Substitutions in a nanobody designed against an Acinetobacter phasin domain protein

The target was a phasin domain-containing protein from Acinetobacter, possibly a single domain of it. Its site was a largely helical surface that mixed charged, small polar and hydrophobic side chains.

Target sequence: MSNIKFTQNAIVGLAGFVLNNYGHIKETINEGIELTKKSVSNVRLTTSAIYSLLTATAEAMQSIENEGVLKGLEKKKAVLDYISKEYVETKAEIKAIWSNWLTTVSWFIDQLIAMLNSGRSVLRMYAG

Starting nanobody (VHH) sequence: EVQLVESGGGLVQAGGSLRLSCVASGITDDLDSMAWYRQPPGNERDWVATIYKDSINYADSVKGRFTVSRDNAKNTLYLQMNSLEPEDTATYYCWDHYRRIWGQGTLVTVSS

Structure prediction before any mutation:
């Protein structure tokens, strides 16, 4: 199977998994300490806002993948640019946290790309 | 192979200035999404500033004192640090959001 599509339920599940397991995932990706503090220290960020950002990211990745034109890093840049332009700039609560969440979103996109390339959920490796 | 190499750190007196550089070797595209972090001795790594496209954001502790800029022709990200305080003492790292890579860091020591 050369193309894996994310169903709406899969997209929702992946975003929820990231939120529920962020501490473990953060250690694995060696990202900065600041990520664990940003939803508390600068802007009151609801779980809902983060969840919306992650689901929009997965939907954008699916759309870029369906076009079939871009490869590797180009897909990642396209997803990030789309999210910044069409989602972050239009949602004030997300715009306020974007600088702090770029690292996590970048990691999330890498997981989505890995899943699409291998036909397997990378998150399953971490959750068992 | 892509690498980030920070430089420009050193010993400076309080109130002084330093300019840090982060050279991104092996990158052929623009440095569109980068950040500066710092790790004070014995502490966790803290966010300092992020540049994404034309947007630059700073941690409250450095606003008005630190300025991020980039020169895409030289593949270099800069951090201009002014009015330095002893609390700014740390190893400073640059971070590439697209590739999720760190530099090796450059030590800044601010003496009182």
């Amino acid at each position: 199977m050369s193309n894996i599509k994310f169903t709406q339920n899969a997209i929702v599940g992946l975003a929820g998994f990231v939120l529920n397991n962020y501490g473990h995932i953060k250690e694995t990706i060696n990202e900065g300490i600041e990520l664990t503090k940003k939803s508390v220290s600068n802007v009151r960020l609801t779980t809902s806002a983060i969840y919306s950002l992650l689901t929009a990211t997965a939907e954008a990745m699916q759309s870029i993948e369906n076009e079939g034109v871009l490869k590797g890093l180009e897909k990642k840049k396209a997803v990030l640019d789309y999210i910044s332009k069409e989602y972050v700039e239009t949602k004030a609560e997300i715009k306020a946290i974007w600088s702090n969440w770029l690292t996590t979103v970048s990691w999330f996109i890498d997981q989505l790309i890995a899943m699409l390339n291998s036909g397997r959920s990378v998150l399953r490796m971490y959750a068992g | 192979e892509v690498q980030l190499v920070e430089s420009g750190g050193g010993l400076v007196q309080a109130g002084g200035s330093l300019r840090l550089s982060c050279v991104a070797s092996g990158i052929t595209d623009d440095l569109d999404s980068m950040a500066w972090y710092r790790q004070p001795p014995g502490n966790e790594r803290d966010w300092v500033a992020t540049i994404y496209k034309d947007s630059i954001n700073y941690a409250d502790s450095v606003k008005g004192r630190f300025t991020v800029s980039r020169d895409n022709a030289k593949n270099t990200l800069y951090l201009q640090m002014n009015s330095l305080e002893p609390e700014d003492t740390a190893t400073y790292y640059c971070w590439d959001h697209y590739r999720r890579i760190w530099g090796q860091g450059t030590l800044v020591t601010v003496s009182s």

Residues are numbered sequentially along each chain, not by an antibody convention. All structures and effects on binding described here were inferred by computation, not observed. Each step made one substitution in the current lead, the best design up to that point, and was judged against it.

The first step, Tyr98Asn in the binder's CDR3, was predicted to be strongly deleterious. The tyrosine had rested against target Lys77 and Leu80 while its backbone hydrogen-bonded to Lys76. With asparagine, the nanobody could not be placed reliably on the target. A small amide was probably unable to cover the leucine and the hydrocarbon stem of the lysine.

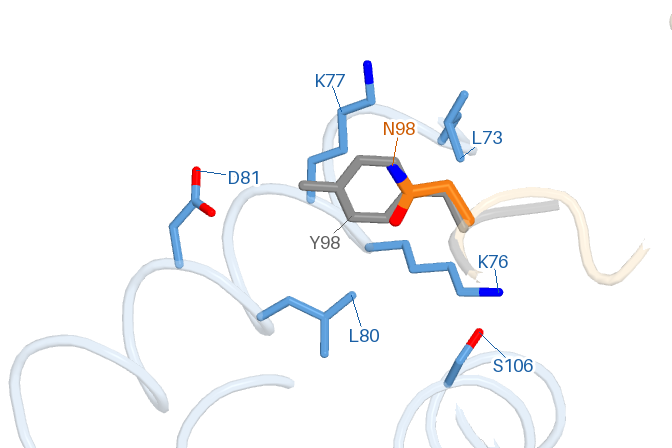
Tyr98Asn laid onto the earlier design's pose, with the old side chain in gray, the new one in orange, and target residues including Lys76, Lys77 and Leu80 in blue. Throughout, dashed lines are the polar contacts of just the one model drawn; only those that persist from model to model count as bonds in the text.

Lys53Arg, in CDR2, was predicted to be beneficial and gave a new lead. Both side chains formed a salt bridge with target Asp81, although the broad guanidinium group of arginine may have met the carboxylate more favorably. Elsewhere, binder Asp60 gained hydrogen bonds to the backbone of target Ser39 and Ser41, and binder Arg100 settled against target Asp110, suggesting a small adjustment of the whole interface.

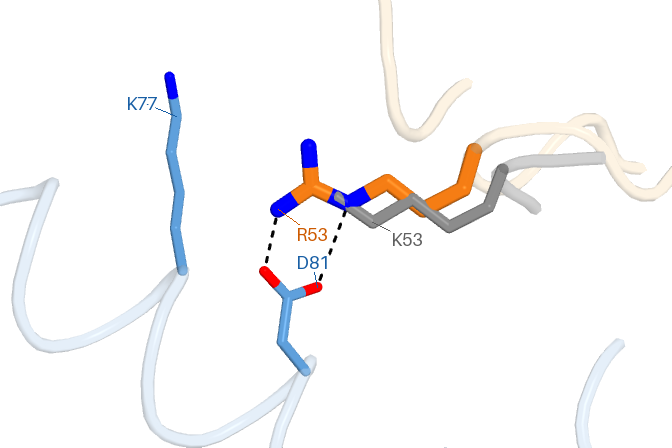
Lys53Arg beside target Lys77 and Asp81.

In CDR3, Arg100Trp was predicted to be highly deleterious. The arginine had lain against target Ser106, Trp107 and Asp110, forming a salt bridge with the aspartate but also approaching the positive charge of target Lys76. Tryptophan yielded no dependable model of the complex, perhaps because its rigid, bulky ring fitted poorly among these mostly polar neighbors.

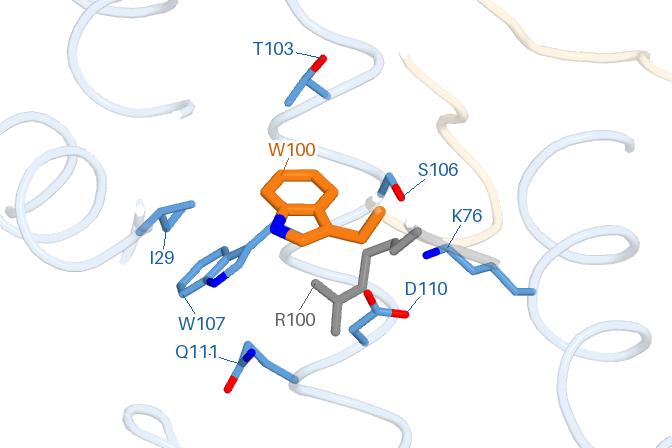
Arg100Trp with target Lys76, Ser106, Trp107 and Asp110.

The CDR1 substitution Asp29Ala was also predicted to be strongly deleterious. The aspartate had formed a salt bridge with target Lys77, though it lay near the like charge of target Glu74. Alanine left the binding mode uncertain, which suggested that the attraction had been worth more than any relief from repulsion.

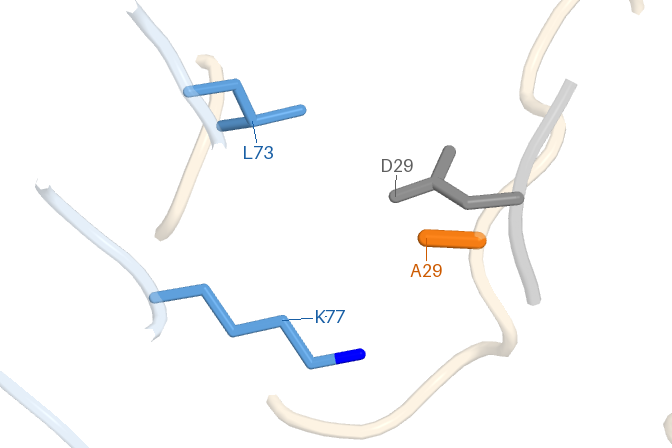
Asp29Ala near target Leu73 and Lys77.

The next step, Arg99Tyr in CDR3, was predicted to be severely deleterious. The arginine had contacted target Leu73 and sat close to the positive Lys77, so an uncharged ring might have seemed a good match. Yet no reliable complex emerged, and the earlier contacts did not explain why.

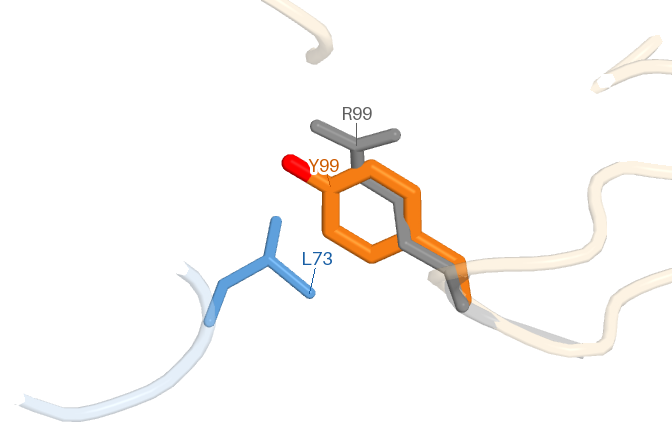
Arg99Tyr next to target Leu73.

Thr50Leu, in CDR2, was predicted to be strongly deleterious. Threonine had fitted against target Ser99 and hydrogen-bonded to its backbone. Leucine is larger and has no hydroxyl, so either crowding or the missing hydrogen bond could have accounted for the lack of a well-defined complex.

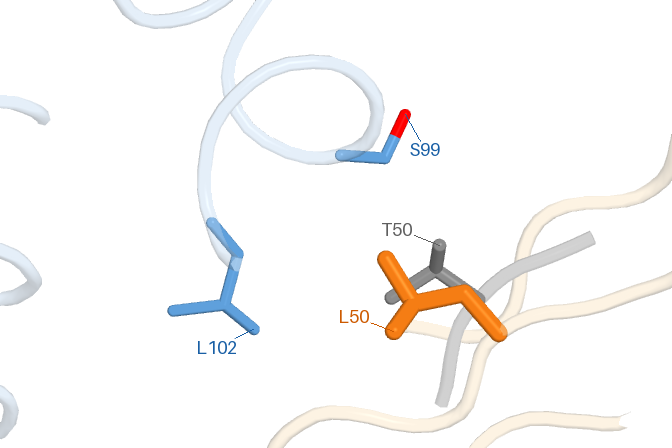
Thr50Leu with target Ser99 and Leu102.

Also in CDR2, Arg53Asn was predicted to be highly deleterious. Lysine and arginine had each paired with target Asp81, whereas the shorter, uncharged asparagine could offer no salt bridge. The variant had no clear placement on the target, consistent with a need for positive charge here.

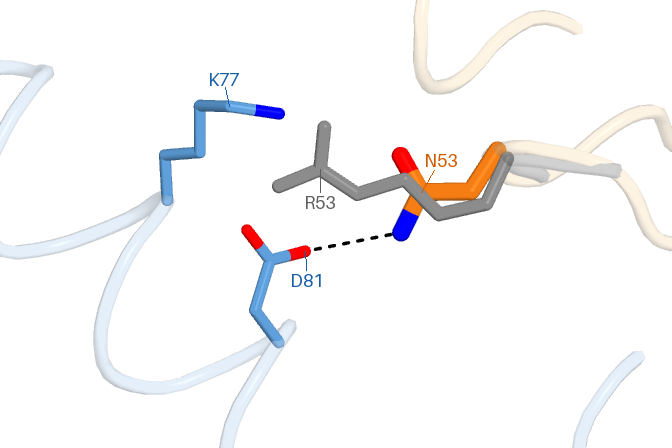
Arg53Asn near target Lys77 and Asp81.

A strongly deleterious effect was predicted for His97Lys in CDR3. The histidine had nestled against target Leu102 and Thr103, with a hydrogen bond from its backbone to Ser106. Lysine gave no trustworthy arrangement of the two proteins. A flexible, charged chain was probably a poor replacement for a compact ring on this uncharged patch.

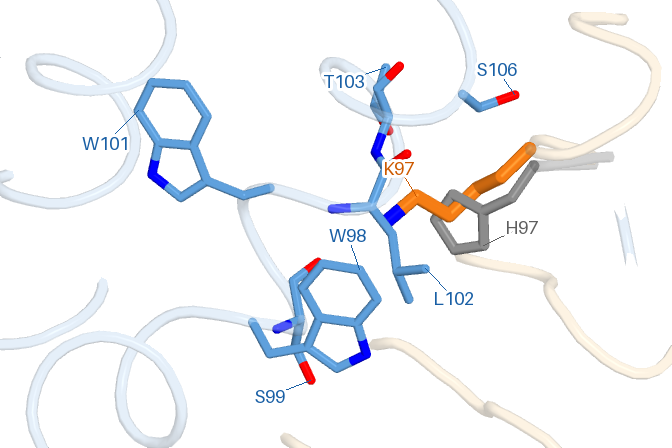
His97Lys laid onto the earlier design's pose, near target Leu102, Thr103 and Ser106.

Arg100Asn, in CDR3, was predicted to be beneficial and joined Arg53 in the current lead. The salt bridge with target Asp110 gave way to a hydrogen bond, and the asparagine lay against target Ser106, hydrogen-bonding to both its side chain and its backbone. The positive charge near target Lys76 disappeared, and binder His97 gained a hydrogen bond to target Thr103. A neutral amide, able to donate and accept hydrogen bonds, apparently suited a position flanked by opposite charges.

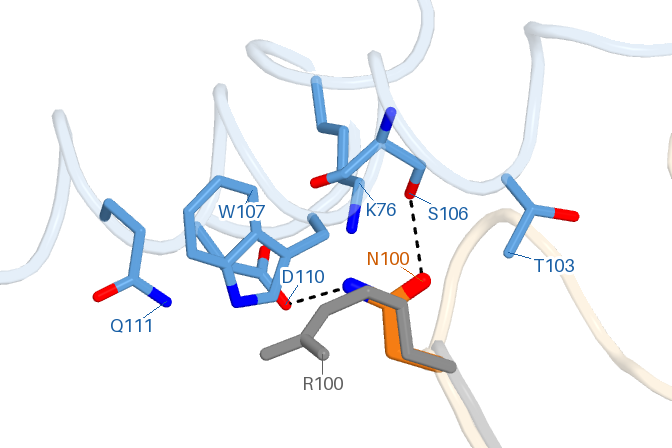
Arg100Asn among target Lys76, Ser106, Trp107 and Asp110.

At the same position, Asn100Asp was predicted to be severely deleterious. Aspartate has nearly the shape of asparagine, but it cannot donate hydrogen bonds as the amide can to target Ser106 and Asp110. It would also bring a negative charge close to Asp110. Either change could explain why the complex was no longer modelled with confidence.

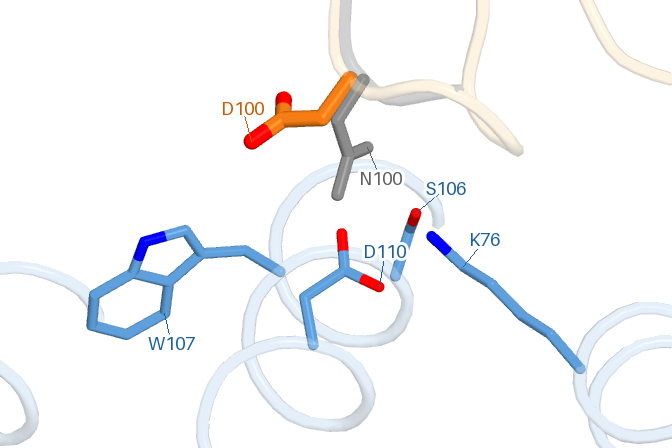
Asn100Asp with target Lys76, Ser106, Trp107 and Asp110.

The neighboring substitution Arg99Gln was predicted to be deleterious. In the current lead the arginine only grazed target Leu73, and glutamine did the same. As with tyrosine, the direct contacts left the preference for arginine unexplained.

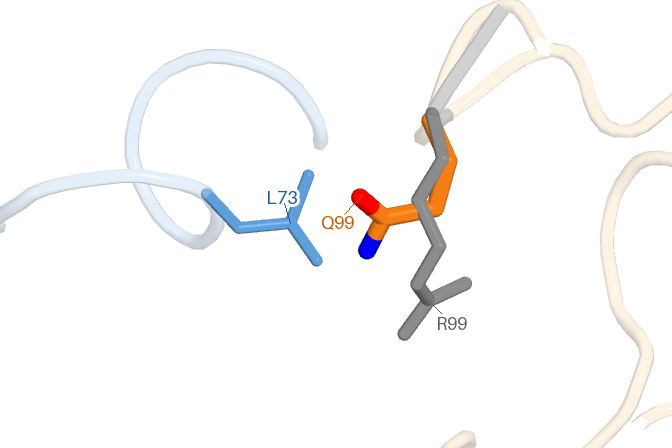
Arg99Gln beside target Leu73.

In CDR2, Tyr52Trp was predicted to be beneficial and was carried forward with Arg53 and Asn100. Tyrosine had contacted target Leu80, Ser84 and Leu102, and had hydrogen-bonded to the side chain of Asp81 and the backbone of Leu80 and Asp81. Tryptophan gave up those hydrogen bonds but kept the packing, extended it to target Trp98 and formed a hydrogen bond with Ser84. Fuller coverage of this largely hydrophobic patch seemed to outweigh the polar contacts lost.

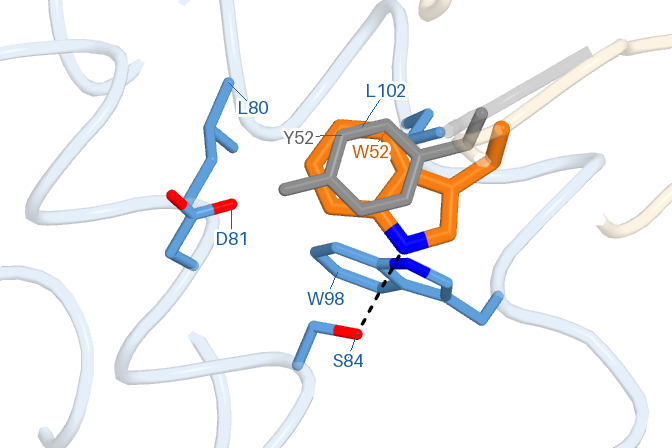
Tyr52Trp among target Leu80, Asp81, Ser84, Trp98 and Leu102.

Trp52Phe followed and was predicted to be strongly deleterious. Phenylalanine still touched target Leu80, Ser84 and Leu102, but lost the contact with Trp98 and the hydrogen bond to Ser84. Binder Asp60 also lost its contact with target Val40. Of the three rings tried here, phenylalanine was the smallest and the only one without a hydrogen-bond donor, so both size and polarity may have mattered.

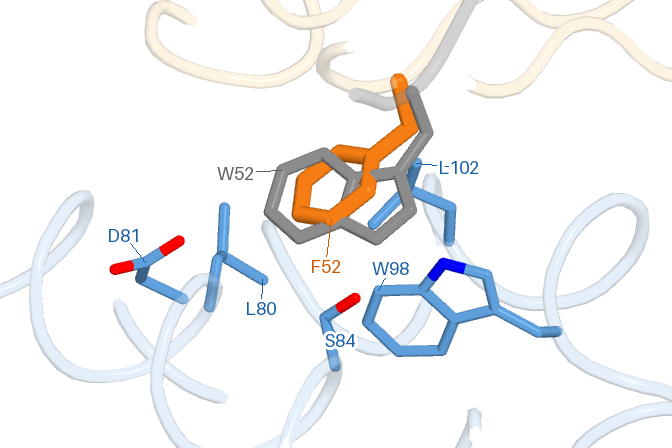
Trp52Phe with target Leu80, Ser84, Trp98 and Leu102.

Back in CDR3, Tyr98His was predicted to be highly deleterious. The tyrosine in the current lead lay across target Leu73, Lys77 and Leu80, while the histidine variant could not be positioned with any certainty. A ring alone was apparently insufficient, the imidazole probably being too small and polar for this surface.

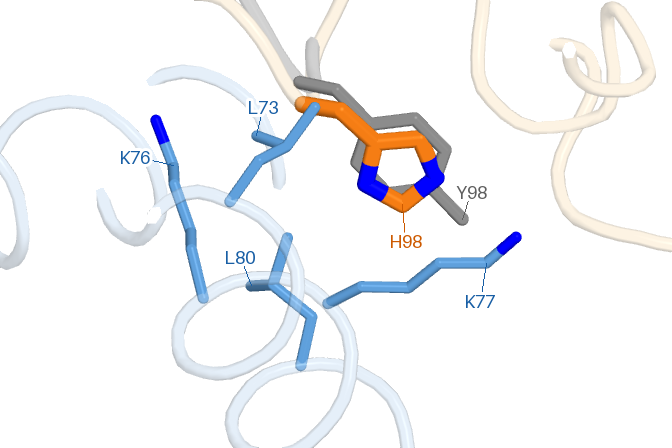
Tyr98His near target Leu73, Lys76, Lys77 and Leu80.

Tyr98Met was predicted to be deleterious. Methionine preserved the hydrogen bond from its backbone to target Lys76 and lay along Lys76 and Lys77, but no longer engaged Leu73 or Leu80. In addition, binder Asp29 lost its salt bridge with target Lys77, and binder Arg53 came near that positive charge. A flexible hydrophobic chain seemed to replace the ring only in part.

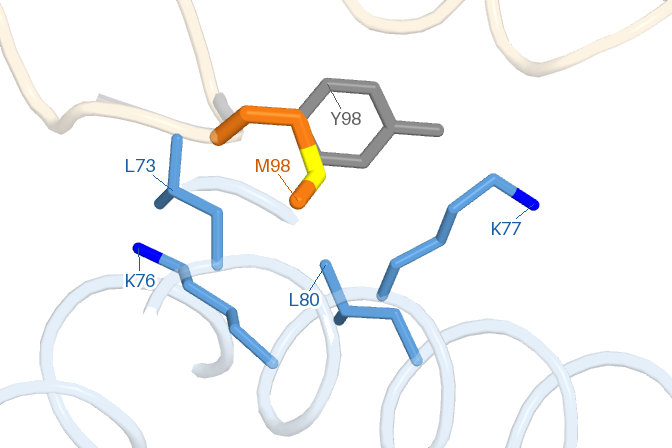
Tyr98Met beside target Leu73, Lys76, Lys77 and Leu80.

The effect of Tyr98Phe was predicted to be neutral, and the current lead kept its tyrosine. Phenylalanine reproduced the contacts with target Leu73, Lys77 and Leu80, as well as the backbone hydrogen bond to Lys76. Taken with the asparagine, histidine and methionine variants, this implied that the six-membered aromatic ring did the work and the hydroxyl added little.

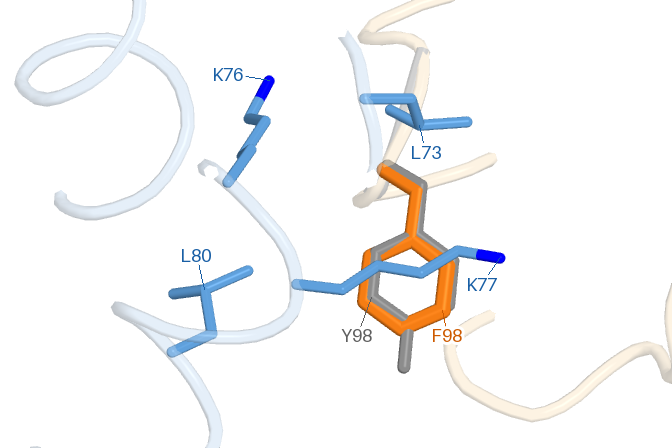
Tyr98Phe with target Leu73, Lys76, Lys77 and Leu80.

Ser33Lys, in CDR1, was predicted to be severely deleterious. Serine had made only glancing contact with target Leu102, yet lysine left no convincing model of the complex. The position may have had little room for a long side chain, particularly one bringing a charge toward a hydrophobic surface.

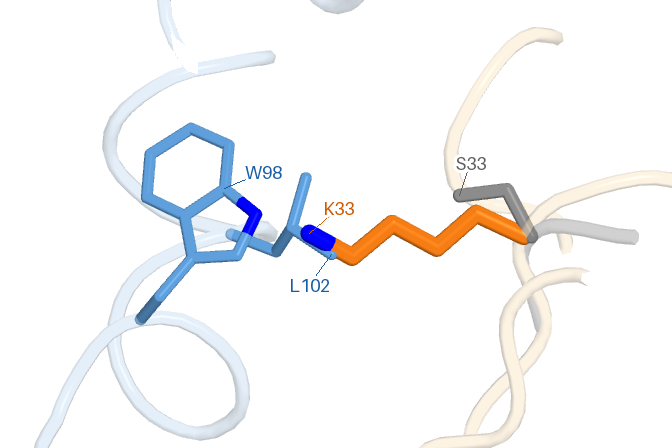
Ser33Lys laid onto the earlier design's pose, beside target Trp98 and Leu102.

The charge reversal Arg53Asp in CDR2 was predicted to be strongly deleterious. It removed the salt bridge with target Asp81 and probably introduced repulsion in its place, and no reliable binding mode was found. This agreed with the other variants at this position, among which only lysine and arginine had supported a well-defined complex.

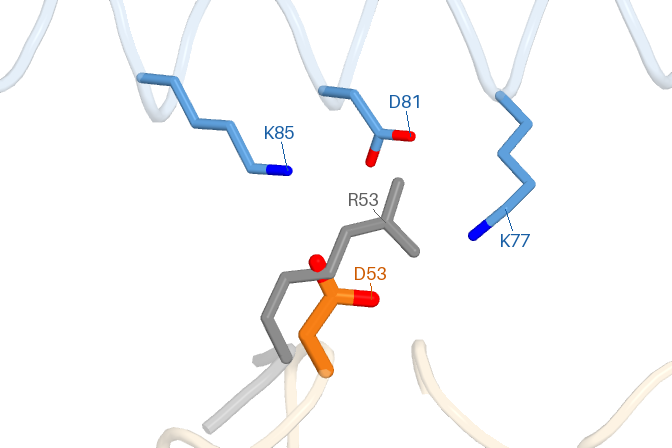
Arg53Asp near target Lys77, Asp81 and Lys85.

For Thr50Lys, also in CDR2, the predicted effect was highly deleterious. Threonine had retained its close fit against target Ser99 and its hydrogen bond to that residue's backbone, whereas lysine left the nanobody's placement in doubt. Since hydrophobic leucine and charged lysine fared alike, the likely cause was something they shared: greater length and the loss of the hydroxyl.

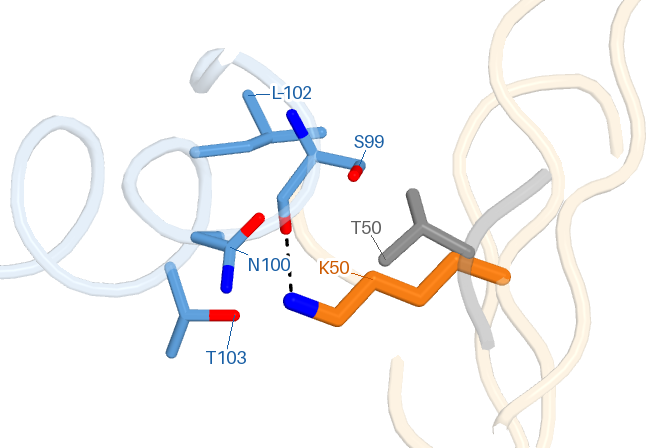
Thr50Lys with target Ser99, Asn100, Leu102 and Thr103.

The best design overall carried Tyr52Trp, Lys53Arg and Arg100Asn. It was predicted to be a large improvement on the starting nanobody, and its interface was modelled with moderate confidence.

Final sequence: EVQLVESGGGLVQAGGSLRLSCVASGITDDLDSMAWYRQPPGNERDWVATIWRDSINYADSVKGRFTVSRDNAKNTLYLQMNSLEPEDTATYYCWDHYRNIWGQGTLVTVSS

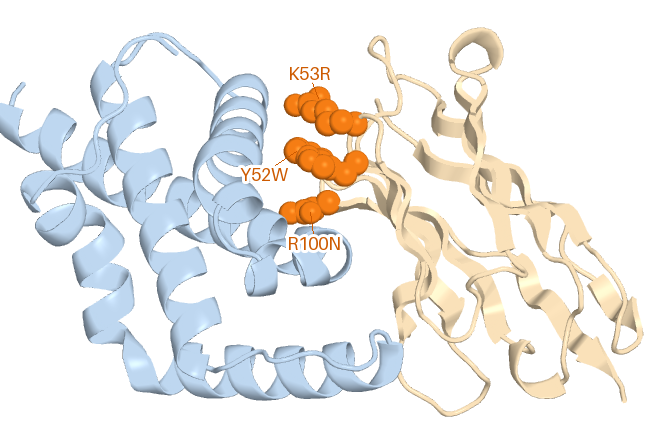
The whole final complex, with the target in pale blue, the binder in pale orange and the substituted side chains Trp52, Arg53 and Asn100 as orange spheres.

The predictions favored a binder that covered the target's hydrophobic patches with aromatic rings. Tryptophan was preferred at binder position 52, against target Leu80, Ser84, Trp98 and Leu102, and either tyrosine or phenylalanine served at position 98, against target Leu73, Lys77 and Leu80. Complementary charges flanked these rings, with binder Arg53 facing target Asp81 and binder Asp29 facing target Lys77. Along the helix from target Ser99 to Asp110, the favored binder residues were compact and polar: Thr50, His97 and a neutral Asn100. The binder's framework residues Tyr37, Trp47 and Asp60 extended the modelled interface, but were never varied.

The predictions argued against longer side chains at binder position 50, lysine at 33 or 97, phenylalanine at 52, and small polar or flexible replacements at 98. They also disfavored removing the charge at 29, removing or reversing it at 53, and placing a bulky ring or an acid at 100. Binder Arg99 was best left in place, although its slight contact with the target did not reveal why.